Client: The target is PhnG, a protein of the phosphonate C-P lyase system in Eubacteriales. Its sequence is: MERKKYSKILAAASCSQVKELAELVTASHNVKSLRPPQKTLTMIQMKDPIASTRFYLGEALCSECMVEMDGVRGFSVMMGDDFEKVTAAAVIDAAFRGNIPLAKELEVQICKLEVEQKNARAGFNGEVLKSRVNFNTMGGS

My starting binder is a nanobody, numbered sequentially rather than by an antibody scheme: DVQLQASGGGSVQAGGSLRLSCVASQNIFSRYVAGWYRQVPGSQRERVALIRKRITTYAGSVEGRFTISRDNAKNSIYLQMNNLKPEDSAVYYCRANRYGDYWGQGTQVTVSS

Where does it sit?

Consultant: On a helical surface spanning target E20 to S28 and L102 to Q109, where glutamates lie beside hydrophobic side chains. All structures and binding effects here are computed, and none of these binders has been made or tested.

Client: The first candidate is N97T, in the binder's CDR3. The asparagine rests against target A27.

Consultant: Computed binding goes up, and N97T enters the baseline. Threonine keeps the same contact, so the reason is unclear, though its methyl group may suit alanine better than a polar amide does.

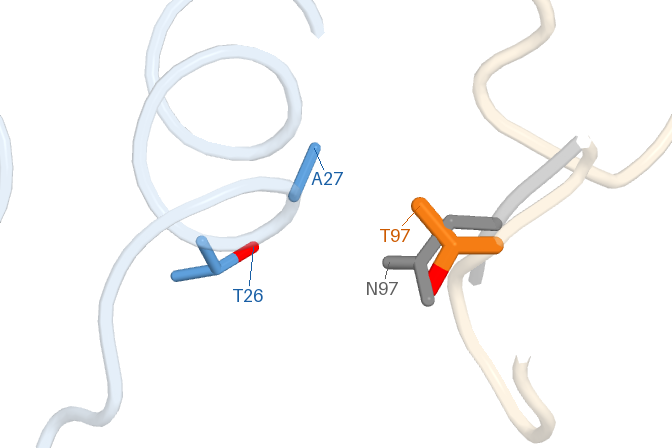
N97T beside target T26 and A27, with the old side chain gray, the new one orange and target residues blue. The close-ups each come from a single predicted structure, whose polar contacts are dashed; the discussion ignores those that don't recur across predictions.

Client: What about R95V? This CDR3 arginine hydrogen-bonds to the backbone of target A27.

Consultant: That is a large predicted loss, and the nanobody can no longer be placed reliably. Valine is short and has no side-chain donor, so it presumably cannot replace that bond.

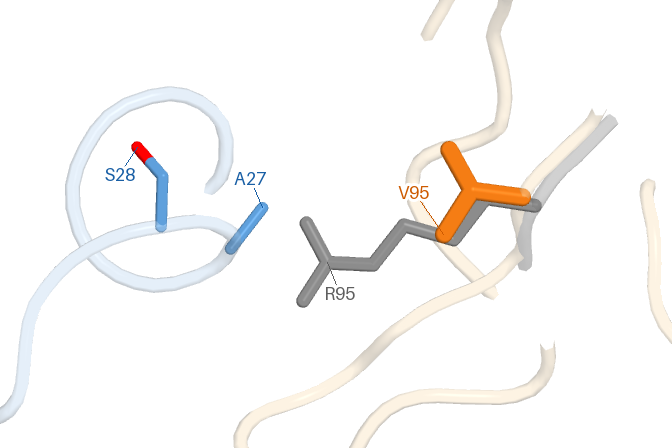
R95V with target A27 and S28.

Client: And R95I, at the same link to target A27?

Consultant: It is predicted to bind far more weakly, again with an uncertain placement. An extra carbon adds hydrophobic surface but offers the backbone no hydrogen bond.

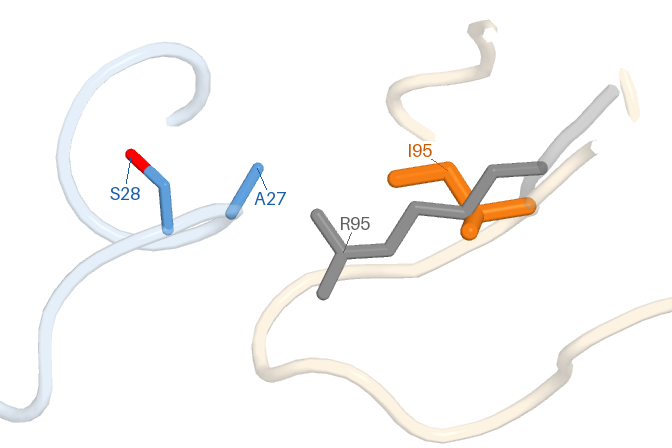
R95I with target A27 and S28.

Client: Next is T97W, replacing the threonine that lies against target A27.

Consultant: Computed binding drops sharply, and no dependable arrangement emerges. With threonine ahead of both asparagine and tryptophan, this position seems to favor a compact side chain.

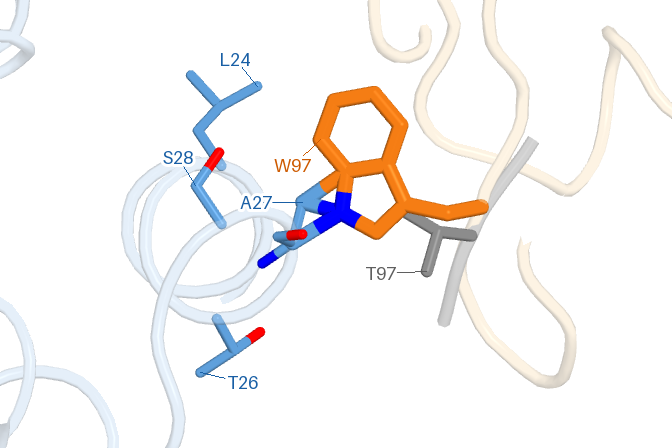
T97W with target L24, T26, A27 and S28.

Client: Take K53N with T57H, both in CDR2. Binder K53 forms a salt bridge with target E20, and T57 hydrogen-bonds to target E105.

Consultant: The pair makes a much poorer predicted binder, whose contacts cannot be trusted. Removing the charge or crowding position 57 could be responsible, but this candidate cannot separate them.

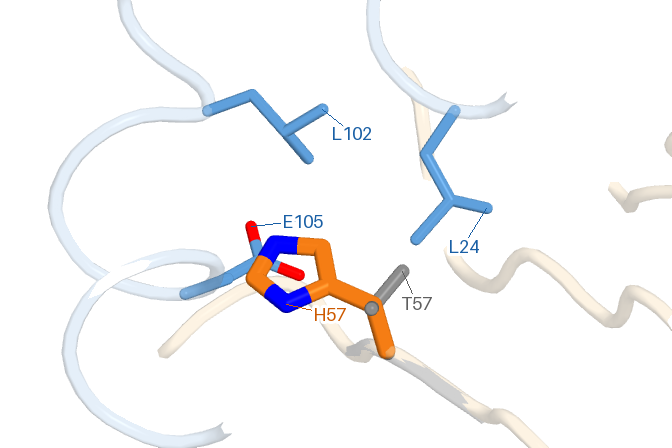
T57H laid onto the earlier design's pose, with target L24, L102 and E105.

Client: How does I55Y fare? This CDR2 isoleucine sits against target E20, L21 and Q109.

Consultant: It is predicted to bind more tightly and joins N97T in the baseline. Tyrosine keeps those contacts and adds a hydrogen bond to the backbone of target Q17. A ring that packs while carrying a hydroxyl out to the backbone probably outweighs the salt bridge that binder K53 loses with target E20.

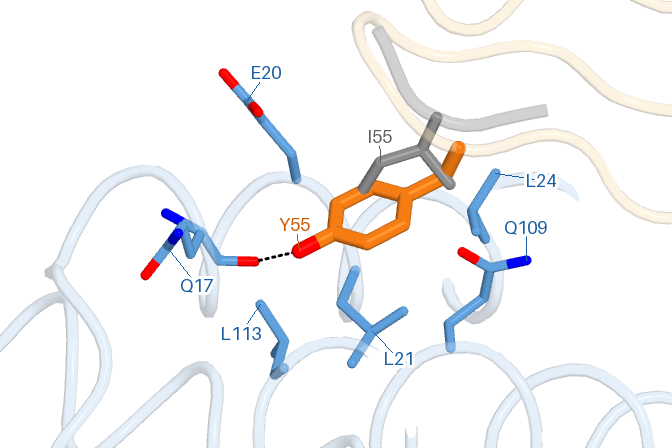
I55Y with target Q17, E20, L21, L24, Q109 and L113.

Client: Then T57K, changing the threonine that touches and hydrogen-bonds to target E105.

Consultant: It is predicted to destabilize the complex greatly, leaving its geometry in doubt. Lysine might seem a natural partner for glutamate, but a long chain may not fit where threonine sits so close.

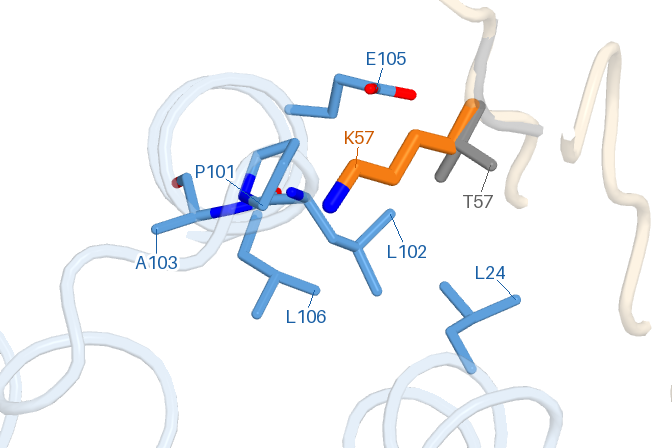
T57K laid onto the earlier design's pose, with target L24, P101, L102, A103, E105 and L106.

Client: What does R95Y do to the arginine's hold on the backbone of target A27?

Consultant: Computed binding falls steeply, with no convincing placement. Tyrosine can donate a hydrogen bond, so a donor alone seems insufficient. Given valine and isoleucine too, arginine's flexible reach or its charge probably matters.

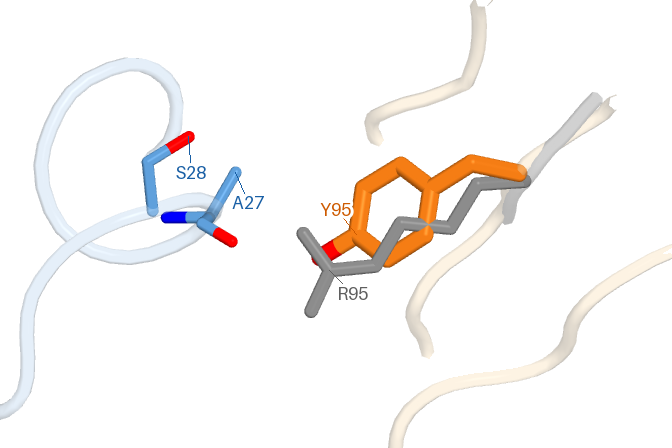
R95Y laid onto the earlier design's pose, with target A27 and S28.

Client: Consider L50M with R54W, in CDR2. Binder L50 lies against target L24, while R54 only grazes target Q17.

Consultant: Together they give a large predicted loss and an unsettled complex. Methionine may match the target leucine less well, or tryptophan may suit position 54 poorly. Neither edit can be singled out.

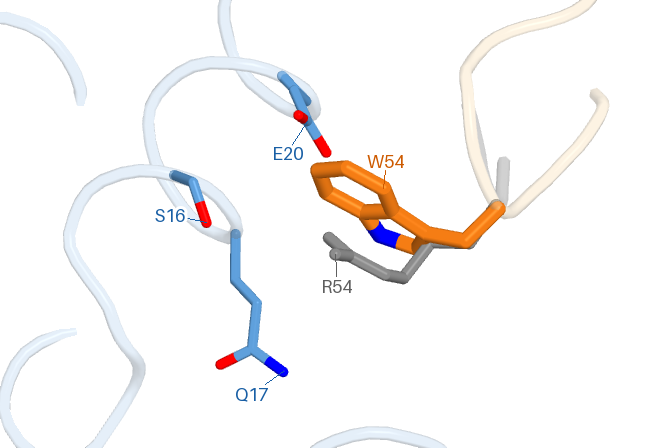
R54W laid onto the earlier design's pose, with target S16, Q17 and E20.

Client: Now Y55I with T56A. The tyrosine bonds to the backbone of target Q17 and contacts E20, L21 and Q109. Binder T56 has a backbone hydrogen bond with that same Q109.

Consultant: This is a poorer predicted binder. Isoleucine touches target E20, L21, L24 and Q109 but loses the Q17 bond, and alanine hardly reaches Q109. Undoing I55Y likely explains at least some of the loss, while the share of T56A is unknown.

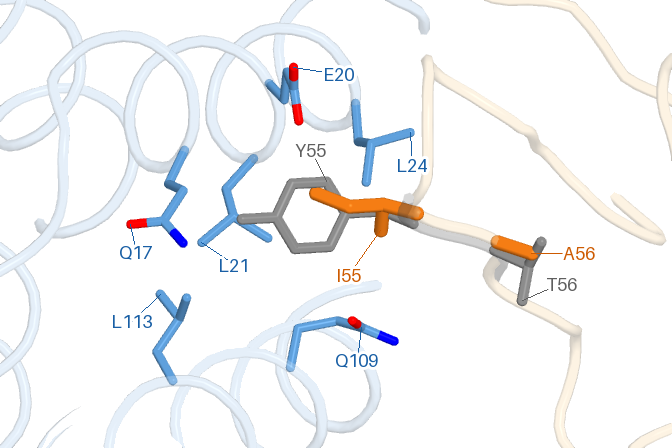
Y55I and T56A with target Q17, E20, L21, L24, Q109 and L113.

Client: And V33A with T57K? Binder V33, in CDR1, rests on target E23 and A27, and T57 bonds to target E105.

Consultant: The candidate is predicted to bind much more weakly, with no reliable structure. T57K does that on its own, so we learn little about shrinking the valine.

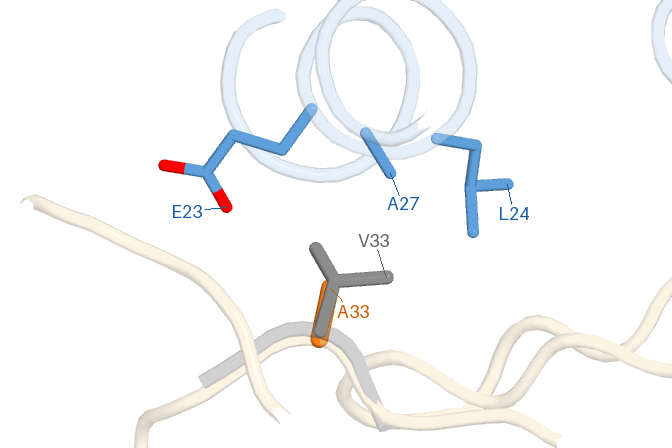
V33A laid onto the earlier design's pose, with target E23, L24 and A27.

Client: What about R54L alone? The arginine just brushes target Q17.

Consultant: Computed binding goes down heavily, and the placement becomes uncertain. So faint a contact does not explain that. Arginine may help shape the loop or supply useful charge near an acidic surface, and the candidate containing R54W fits either idea.

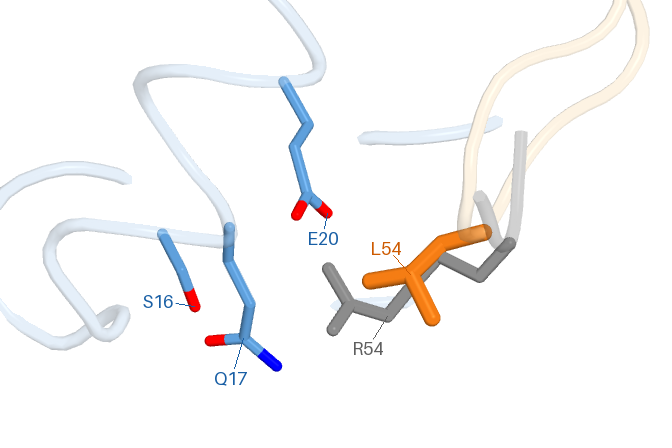
R54L laid onto the earlier design's pose, with target S16, Q17 and E20.

Client: Next come R52A and T57V. Binder R52, in CDR2, touches target E20 and forms a salt bridge with E23, while T57 hydrogen-bonds to target E105.

Consultant: The predicted loss is large. Alanine makes only glancing contact with target L24, valine lies against target L102 and E105, and binder R54 settles onto target Q17. The added packing apparently cannot replace two polar links, though their separate costs are unknown.

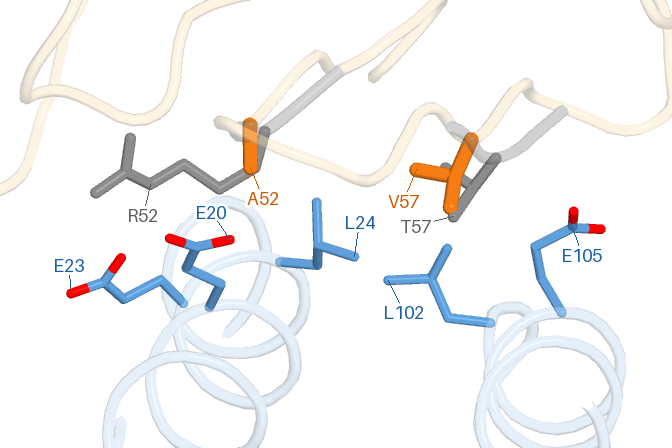
R52A and T57V with target E20, E23, L24, L102 and E105.

Client: How about Y55H? The tyrosine spans target E20, L21 and Q109 and bonds to the backbone of Q17.

Consultant: Histidine is predicted to destabilize the complex severely, and its contacts are unclear. Shorter and more polar, it may offer neither tyrosine's reach nor the hydrophobic packing that tyrosine and isoleucine share.

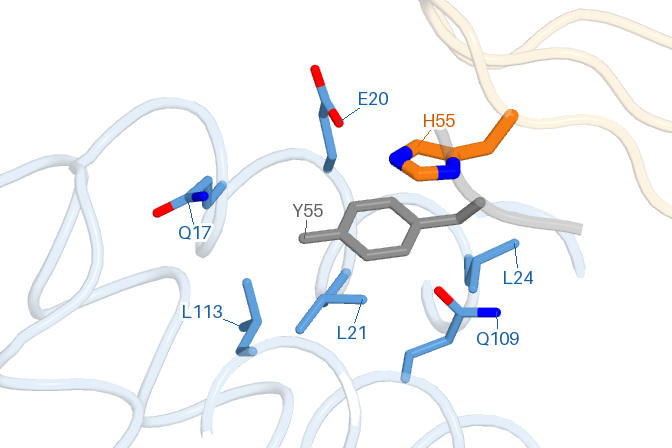
Y55H with target Q17, E20, L21, L24, Q109 and L113.

Client: Take K53G with G100N. Binder K53 now simply leans on target E20, and G100, in CDR3, has no consistent target contact.

Consultant: That is a predicted gain, and both edits enter the baseline. Glycine scarcely touches target E20 and asparagine still finds no stable partner, but binder R52 gains a salt bridge with E20. Removing the lysine may give that arginine room, although neither edit appears alone to settle the credit.

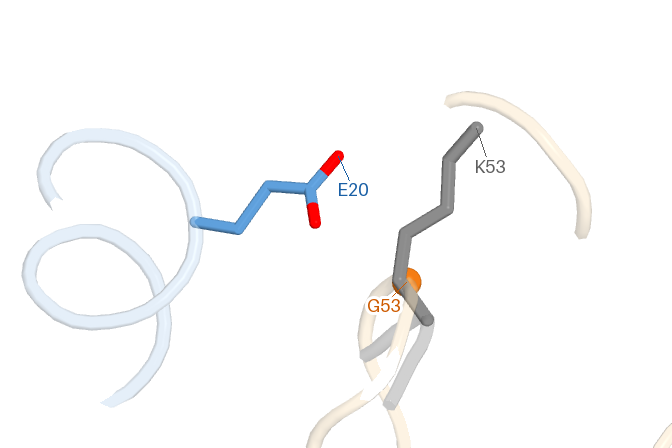
K53G with target E20.

Client: Which design comes out best overall?

Consultant: The one carrying K53G, I55Y, T97 in place of N97, and G100N. It is a far better predicted binder than the start, with a confidently modelled interface: DVQLQASGGGSVQAGGSLRLSCVASQNIFSRYVAGWYRQVPGSQRERVALIRGRYTTYAGSVEGRFTISRDNAKNSIYLQMNNLKPEDSAVYYCRATRYNDYWGQGTQVTVSS

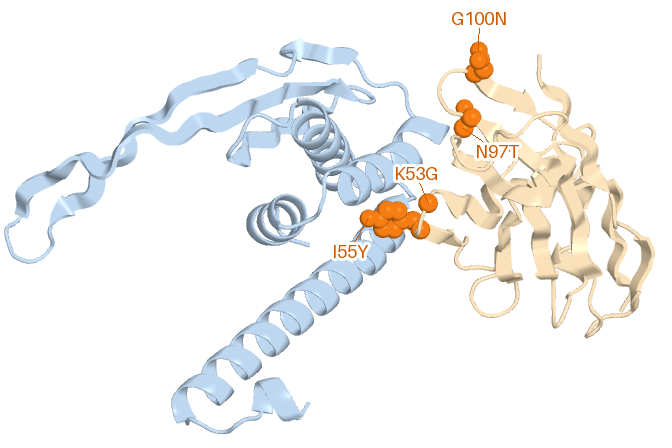
The whole final complex, with the target pale blue, the binder pale orange and side chains that differ from the start as orange spheres.

Client: So what does this target want from a binder?

Consultant: The predictions favor positive side chains facing its glutamates. In the final model, binder R52 pairs with target E20 and E23, R98 with E23, R47 with E105 and R54 with E116, although R98 also sits near the like charge of target K19. Binder R95 holds the backbone of target A27, and none of its three replacements is tolerated.

Among those charges, they favor close packing. Tyrosine at binder 55 covers target E20, L21, L24 and Q109 and bonds to the backbone of Q17. Compact threonines fit at binder 97, against target A27, and at 57, against target L102 and E105. Binder V33 and L50 add packing, and T56 and Y58 make backbone hydrogen bonds with target Q109 and E105, though no candidate isolates those four.

The predictions argue against tryptophan at binder 97, lysine at 57, histidine at 55 and hydrophobic replacements for R54 or R95. Positive charge appears to help only where it fits, since lysine at 57 brings a large predicted loss and the best design does without K53.